A tyrosine at the end of a helix stands out on the target, a winged helix-turn-helix DNA-binding protein from Halobacteria. The site also includes polar loops and a largely hydrophobic strand patch.

Target sequence: MRQRADWMSYPADDTILELLRDYGNLTPSAIESLGGPSKSWAQNRLPVLARYGMVGRIHRGLYYISTLGVGYLDEHVDATELSERDEPLGPEDRPEFVYVTDNDE

Starting minibinder, 88 residues: QSLLEKLKEKREAIADSLYGALRAADRGHSESVVEEMMSDVYEFMKEYADEEELIEMIKEVAKKAGFSEESAETVIRVLEKVVEKEEQ

Here is the predicted structure of the unmutated complex.
């Protein structure tokens, strides 16, 4: 079971993180179109996830999932142990996105 | 150089955004969903790549990720539509 923190919103935050892991970089509008939370709800949640280092921002409205975010989804990171970042994750902090829809050779 | 490295980082971010549109097409989402996704990210992408470069990146990402030629063709067709609307 994932270790959620009190600052998280269930199931919206989990769904947002899952979509970012599955589809790569997304806007709040894309999150809604892919079956996630509404655009306005995603717009409210993404900055919170960013403050705790689970996502980063590439461009106005365009987000990626961080290594911490993936770790939370995979039960390797306990969200109750996260603190707000002094500086938000930026474009240079984006982890390498591995395209795993085809099998590794 | 540092400037070239920054541009490369932006193009890698573009590739990851194109991946999302390709995966949506590959999973059978409607063309209207794919178009919405592409329209949203095009506002970012157009500052760093022209249409021809984006088409080549779509093909490259699709090949690396193992998406079908049909999915790549769908996303390319959608990109062409988005670019044409922007020019009007």
């Amino acid at each position: 079971m994932r270790q959620r923190a009190d600052w998280m919103s269930y199931p919206a935050d989990d769904t947002i993180l899952e979509l970012l892991r599955d589809y790569g970089n997304l806007t709040p509008s894309a999150i809604e179109s892919l079956g996630g939370p509404s655009k306005s709800w995603a717009q409210n949640r993404l900055p919170v996830l960013a403050r705790y280092g689970m996502v980063g921002r590439i461009h106005r409205g365009l987000y990626y999932i961080s290594t911490l975010g993936v770790g939370y989804l995979d039960e390797h990171v306990d969200a109750t142990e996260l603190s707000e970042r002094d500086e938000p994750l930026g474009p240079e902090d984006r982890p390498e996105f591995v395209y795993v829809t085809d099998n590794d050779e | 150089q540092s400037l070239l490295e920054k541009l490369k980082e932006k193009r890698e971010a573009i590739a990851d955004s194109l991946y999302g549109a390709l995966r949506a097409a590959d999973r059978g989402h409607s063309e209207s969903v794919v178009e919405e996704m592409m329209s949203d990210v095009y506002e970012f992408m157009k500052e760093y790549a022209d249409e021809e470069e984006l088409i080549e990146m779509i093909k490259e990402v699709a090949k690396k990720a193992g998406f079908s030629e049909e999915s790549a063709e769908t996303v390319i067709r959608v990109l062409e539509k988005v670019v044409e609307k922007e020019e009007q």

All structures and binding outcomes here are computed, and none has been measured. Each design adds mutations to the working design, the best binder so far.

What verdict would you give phenylalanine 44 to tyrosine with lysine 64 to leucine? Neutral; predicted binding is flat. Either ring rests on target Ile58, His59 and Leu62, and leucine takes lysine's place against target Tyr99. The starting binder remains the working design.

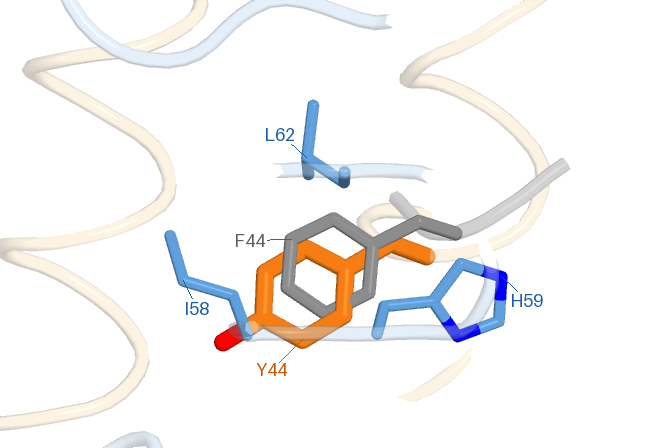
Phenylalanine 44 (old, gray) to tyrosine (new, orange), with target Ile58, His59 and Leu62 (blue). The close-ups each come from a single predicted structure, whose polar contacts are dashed; a bond that most other predictions lack is treated as absent in the text.

Do phenylalanine 44 to lysine and alanine 65 to histidine make a weaker binder? Yes, far weaker in the prediction. No reliable pose emerges. A charge on the hydrophobic patch may be costly, but histidine could also crowd target Tyr99 and Thr101.

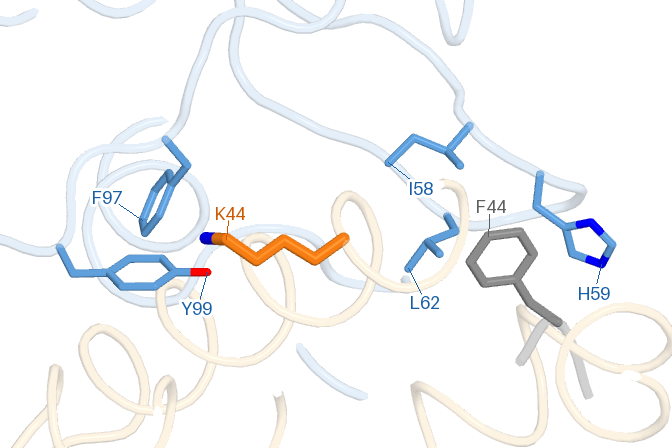
Phenylalanine 44 to lysine, overlaid on the earlier pose, near target Ile58, His59 and Leu62.

Would phenylalanine 44 to tyrosine with methionine 57 to leucine disrupt binding? Yes, modelled binding falls. The ring keeps its partners, and position 57 has no lasting target contact either way. Binder Tyr19 loses touch with target Tyr23, suggesting an indirect effect.

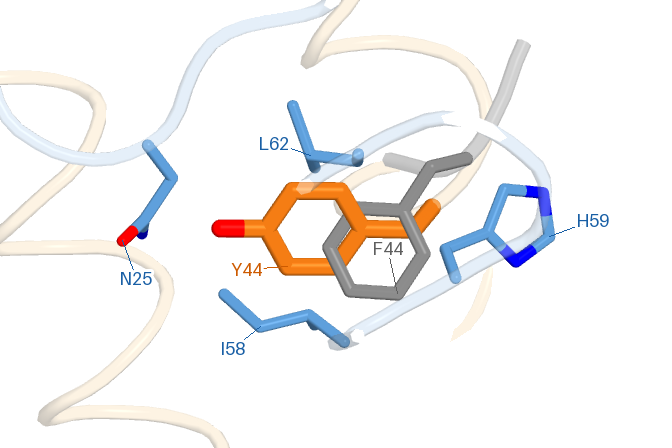
Phenylalanine 44 to tyrosine, with target Asn25, Ile58, His59 and Leu62.

Would glycine 20 to isoleucine with glycine 66 to asparagine hurt binding? Yes, it is predicted to hurt badly, leaving no dependable pose. Binder Gly20 makes a backbone-to-backbone hydrogen bond with target Tyr23, an approach probably too close for a branched side chain. Binder Gly66 has no regular target partner, though its loop could suffer too.

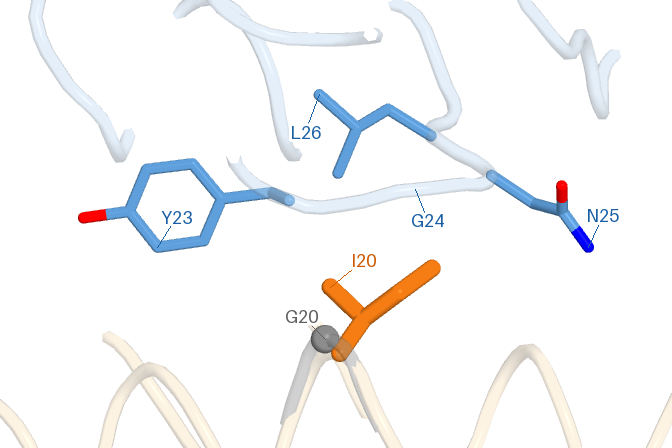
Glycine 20 to isoleucine, beside target Tyr23, Gly24 and Asn25.

What do arginine 23 to asparagine and glutamate 36 to aspartate do to affinity? They sharply reduce predicted affinity. Asparagine keeps the hydrogen bond to target Asp22's backbone but loses the packing against that residue. Aspartate bonds to target Ser33, whereas glutamate also reaches Ser29. Both side chains are shorter, and this design cannot separate their effects.

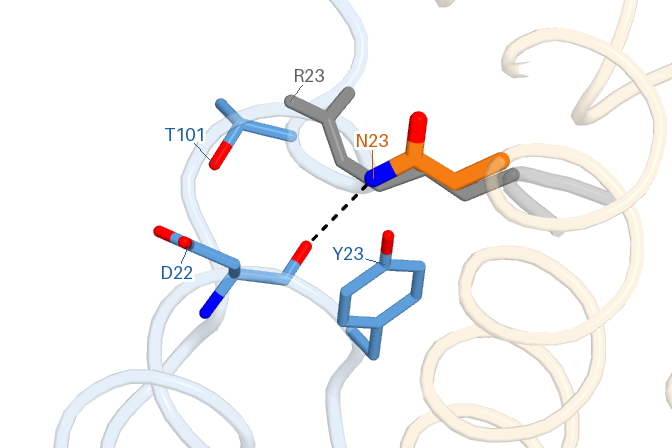
Arginine 23 to asparagine, near target Asp22 and Tyr23.

How would you judge lysine 64 to glycine with phenylalanine 67 to tyrosine? Unfavourable; computed binding drops. Glycine gives up most of the contact with target Tyr99 and may loosen the binder's third helix. The new tyrosine only grazes target Val100.

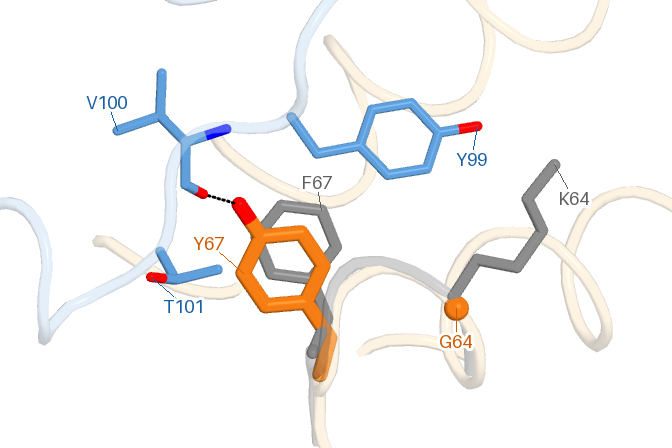
Lysine 64 to glycine and phenylalanine 67 to tyrosine, with target Tyr99 and Val100.

Is the binder weaker with aspartate 16 to asparagine and glutamate 36 to methionine? No, it is predicted to be stronger, and both mutations enter the working design. Position 16 trades a salt bridge with target Arg94 for a backbone hydrogen bond with target Asn25, and its packing moves from target Phe97 to Tyr99. Methionine replaces hydrogen bonds to the two serines with packing against target Ser29 and Ala30. Removing either charge may make the interface cheaper to bury.

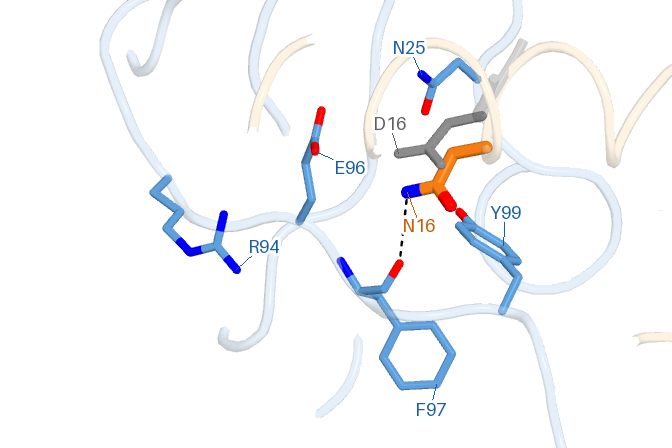
Aspartate 16 to asparagine, among target Asn25, Arg94, Phe97 and Tyr99.

Would glutamate 9 to leucine with lysine 10 to leucine disturb binding? Yes, predicted binding declines. Binder Leu9 meets target Glu92 but cannot keep the salt bridge to target Arg94, which may contribute. Binder Leu10 finds no lasting partner, perhaps leaving a greasy side chain exposed.

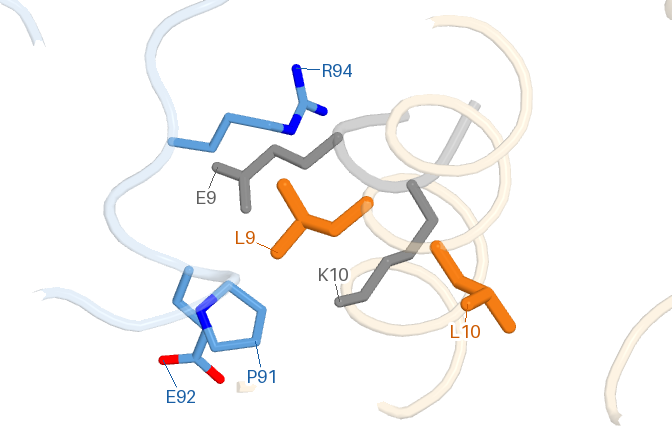
Glutamate 9 to leucine and lysine 10 to leucine, near target Pro91, Glu92 and Arg94.

Would alanine 13 to leucine with arginine 27 to lysine loosen the binder's hold? No real effect is expected, and neither is kept. Leucine adds contact with target Ile58, Pro91 and Pro95, while lysine loses arginine's salt bridge to target Asp22 and hydrogen bond to target Tyr23. Gain and loss may cancel.

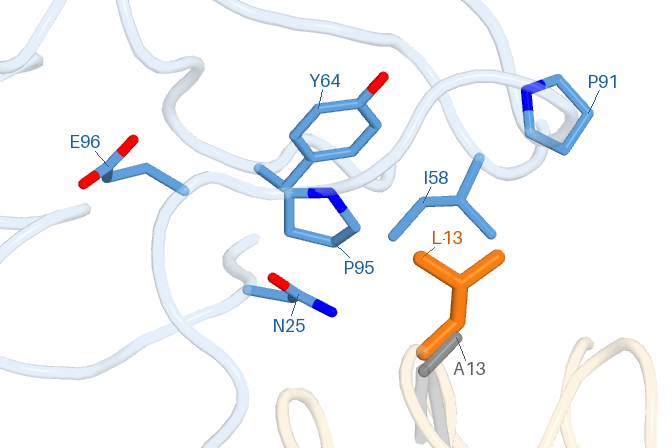
Alanine 13 to leucine, with target Asn25, Ile58, Pro91 and Pro95.

What happens to affinity with alanine 13 to tyrosine and alanine 24 to phenylalanine? It falls steeply in the prediction, and the binder cannot be placed with confidence. The alanines lie by target Asn25 and Tyr23 respectively, so one or both rings may be too bulky.

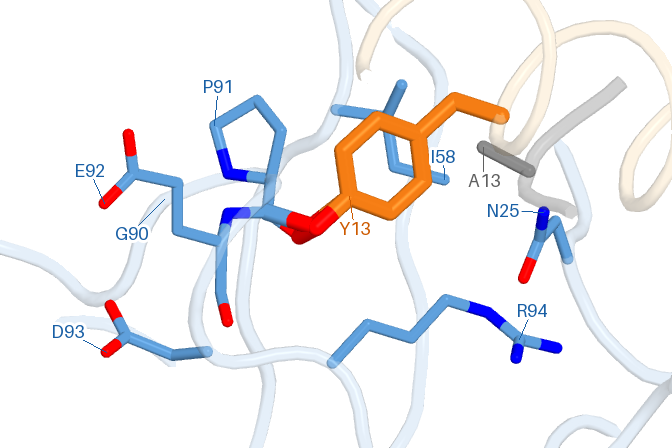
Alanine 13 to tyrosine, near target Asn25, Ile58 and Pro91.

What is your verdict on tyrosine 19 to arginine with alanine 65 to glutamine? Favourable; modelled binding rises, and both are carried forward. Where tyrosine leans on target Tyr23 and Tyr99, arginine hydrogen-bonds to the backbone of target Arg21 and Asp22. A long, positive donor plausibly suits the carbonyls at this helix end. Glutamine brushes target Val98 through Thr101 and may share the credit.

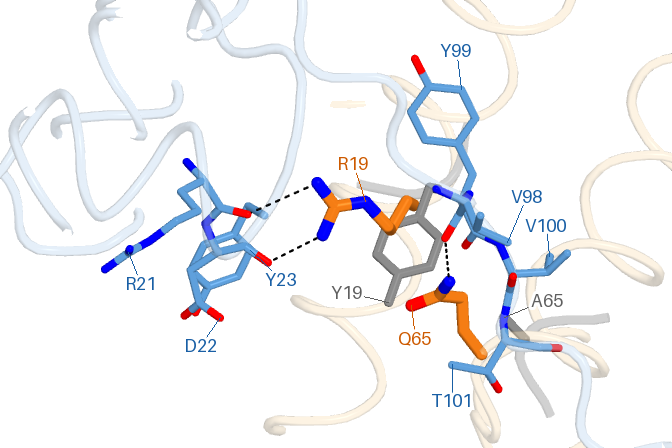
Tyrosine 19 to arginine and alanine 65 to glutamine, with target Arg21, Asp22, Tyr23 and Tyr99.

Do alanine 13 to threonine and arginine 19 to alanine weaken the binder? Yes, it is predicted to be weaker. Threonine reaches target Ile58, but alanine cannot supply arginine's hydrogen bonds. The pose shifts and binder Asn16 loses its backbone bond with target Asn25, suggesting that arginine helps seat the first helix.

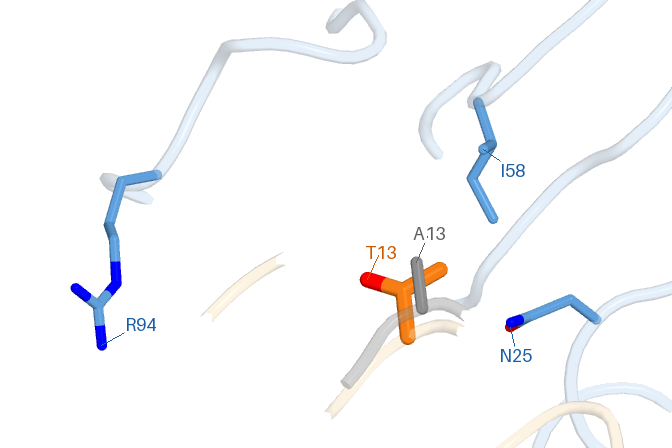
Alanine 13 to threonine, beside target Asn25, Ile58 and Arg94.

Would glutamate 12 to aspartate with phenylalanine 44 to tyrosine disrupt binding? No, computed binding looks undisturbed, and the working design stands. Position 12 exchanges target Tyr99 for Phe97. Tyrosine again covers the strand patch, with no evident use for its hydroxyl.

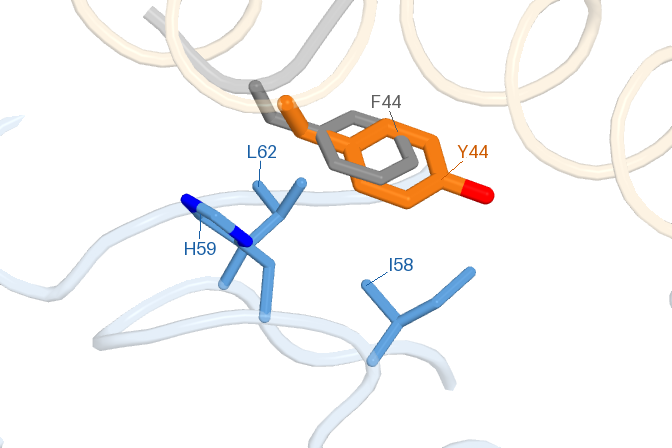
Phenylalanine 44 to tyrosine, against target Ile58, His59 and Leu62.

Would arginine 23 to asparagine with glutamine 65 to serine hurt? No, little change is predicted, and neither is adopted. Asparagine loses the salt bridge to target Asp22 but bonds to the backbones of both Asp22 and Tyr23, while serine just skims target Tyr99. The earlier steep loss with this asparagine may therefore reflect its companion, binder Asp36, or the different surrounding sequence.

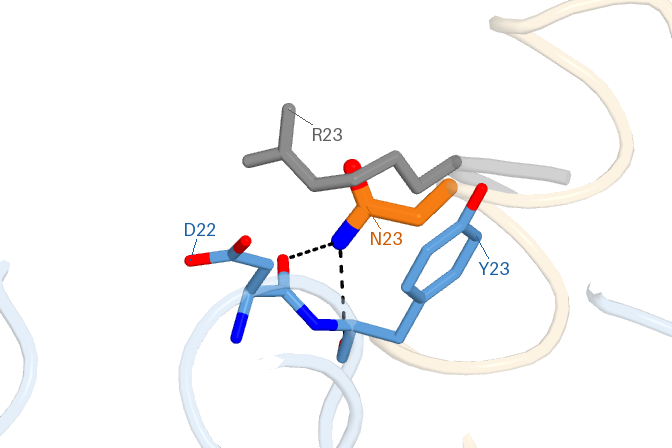
Arginine 23 to asparagine, with target Asp22 and Tyr23.

What do glutamate 9 to leucine and methionine 36 to serine do to affinity? They leave predicted affinity about level, so the working design stays. Position 9 moves from target Pro91 to Glu92. Serine gives up most of methionine's contact with target Ser29 and Ala30, suggesting that this packing is dispensable.

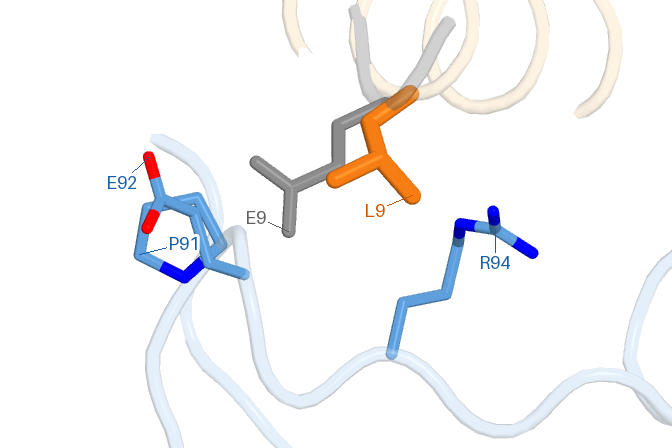
Glutamate 9 to leucine, near target Pro91, Glu92 and Arg94.

How would you rate alanine 13 to glutamine with lysine 64 to leucine? Favourable; predicted binding goes up, and both join the working design. Glutamine keeps the backbone hydrogen bond to target Asn25, adds another through its amide, and touches target Ile58. Position 64 moves from target Thr101 to Tyr99, and binder Glu9 regains its salt bridge with target Arg94. This leucine appears earlier in a neutral pair, which hints that glutamine matters more without proving it.

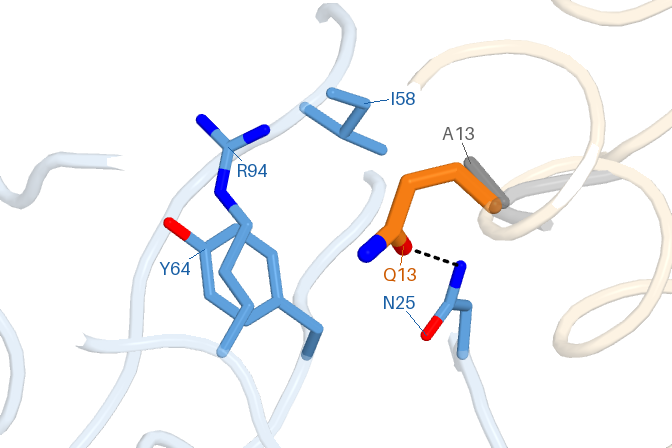
Alanine 13 to glutamine, among target Asn25, Ile58, Tyr64 and Arg94.

Is binding weaker after arginine 27 to isoleucine and phenylalanine 44 to histidine? Yes, far weaker as modelled, with no trustworthy pose. Isoleucine cannot reproduce arginine's polar bonds to target Asp22 and Tyr23, and histidine offers the strand patch a more polar ring. Either could be responsible.

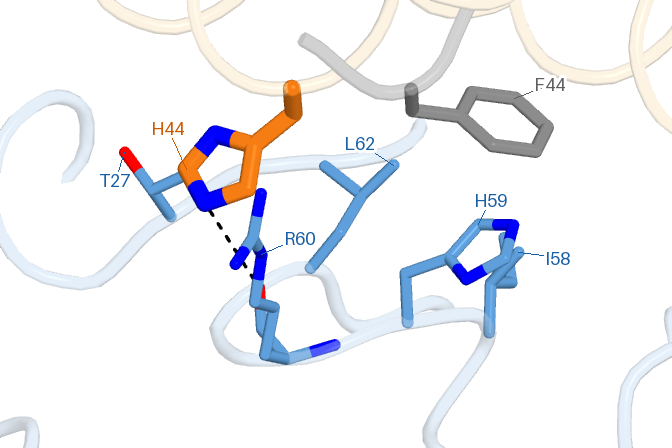
Phenylalanine 44 to histidine, near target Ile58, His59 and Leu62.

Would alanine 15 to valine with phenylalanine 44 to serine disrupt binding? Yes, binding is expected to suffer. Valine loses alanine's contacts with target Val98 and Tyr99. Serine still meets target His59 but no longer Ile58 or Leu62, probably leaving that hydrophobic surface poorly covered.

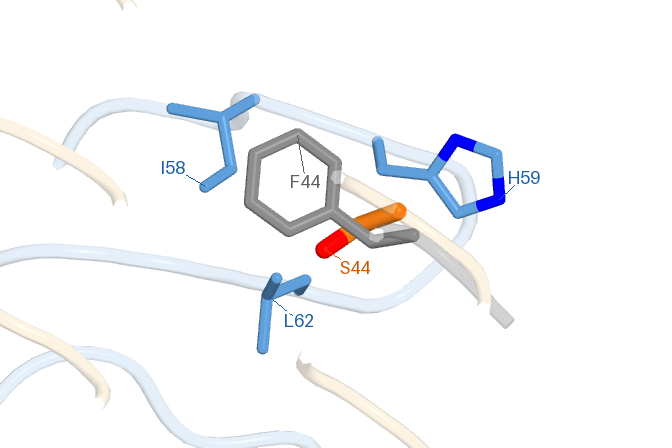
Phenylalanine 44 to serine, with target Ile58, His59 and Leu62.

Would lysine 10 to leucine with methionine 57 to tryptophan hurt binding? Yes, it is predicted to hurt. Faint contacts with target Ile58 and Tyr99 disappear, as does binder Glu9's salt bridge. Neither new side chain engages the target consistently, so direct contacts explain little.

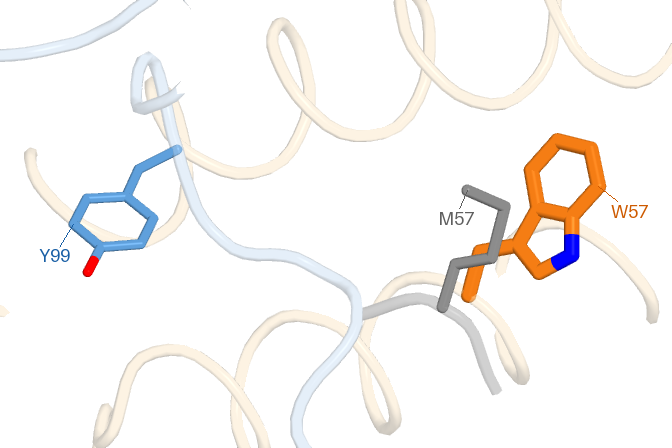
Methionine 57 to tryptophan, with target Tyr99.

The best design overall is predicted to bind far better than the start, with a confidently modelled interface. It carries alanine 13 to glutamine, aspartate 16 to asparagine, tyrosine 19 to arginine, glutamate 36 to methionine, lysine 64 to leucine and alanine 65 to glutamine.

Final sequence: QSLLEKLKEKREQIANSLRGALRAADRGHSESVVEMMMSDVYEFMKEYADEEELIEMIKEVAKLQGFSEESAETVIRVLEKVVEKEEQ

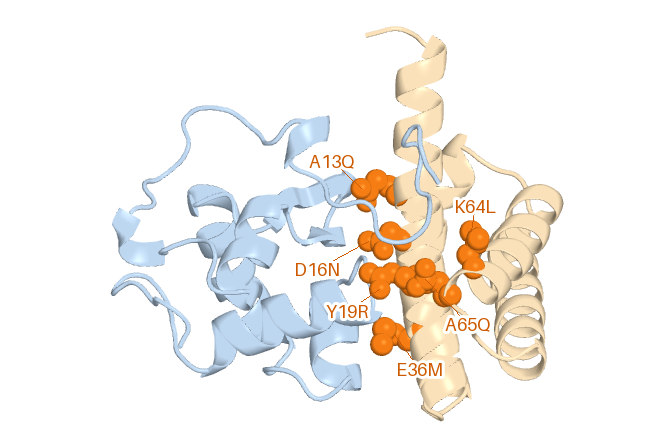
The final complex, with the target pale blue, the binder pale orange and side chains changed from the start as orange spheres.

The predictions favor a first helix that hydrogen-bonds along target Arg21 through Asn25, though paired mutations leave individual contributions uncertain. On the binder, that means amides at 13 and 16 for target Asn25, arginine at 19 for the target backbone, and glycine at 20 for close approach. Arginines at 23 and 27 suit target Asp22 and Tyr23.

Elsewhere on the binder, they favor phenylalanine at 44 over the strand patch, with tyrosine tolerated in two of three pairings, and a side chain such as leucine at 64 against target Tyr99. Position 36 accepts methionine or serine, while aspartate is suspect. They argue against bulk at 20, aromatic rings at 13 and 24 together, small or strongly polar residues at 44, and hydrophobic replacements at 10 or 57 that find no partner on the target.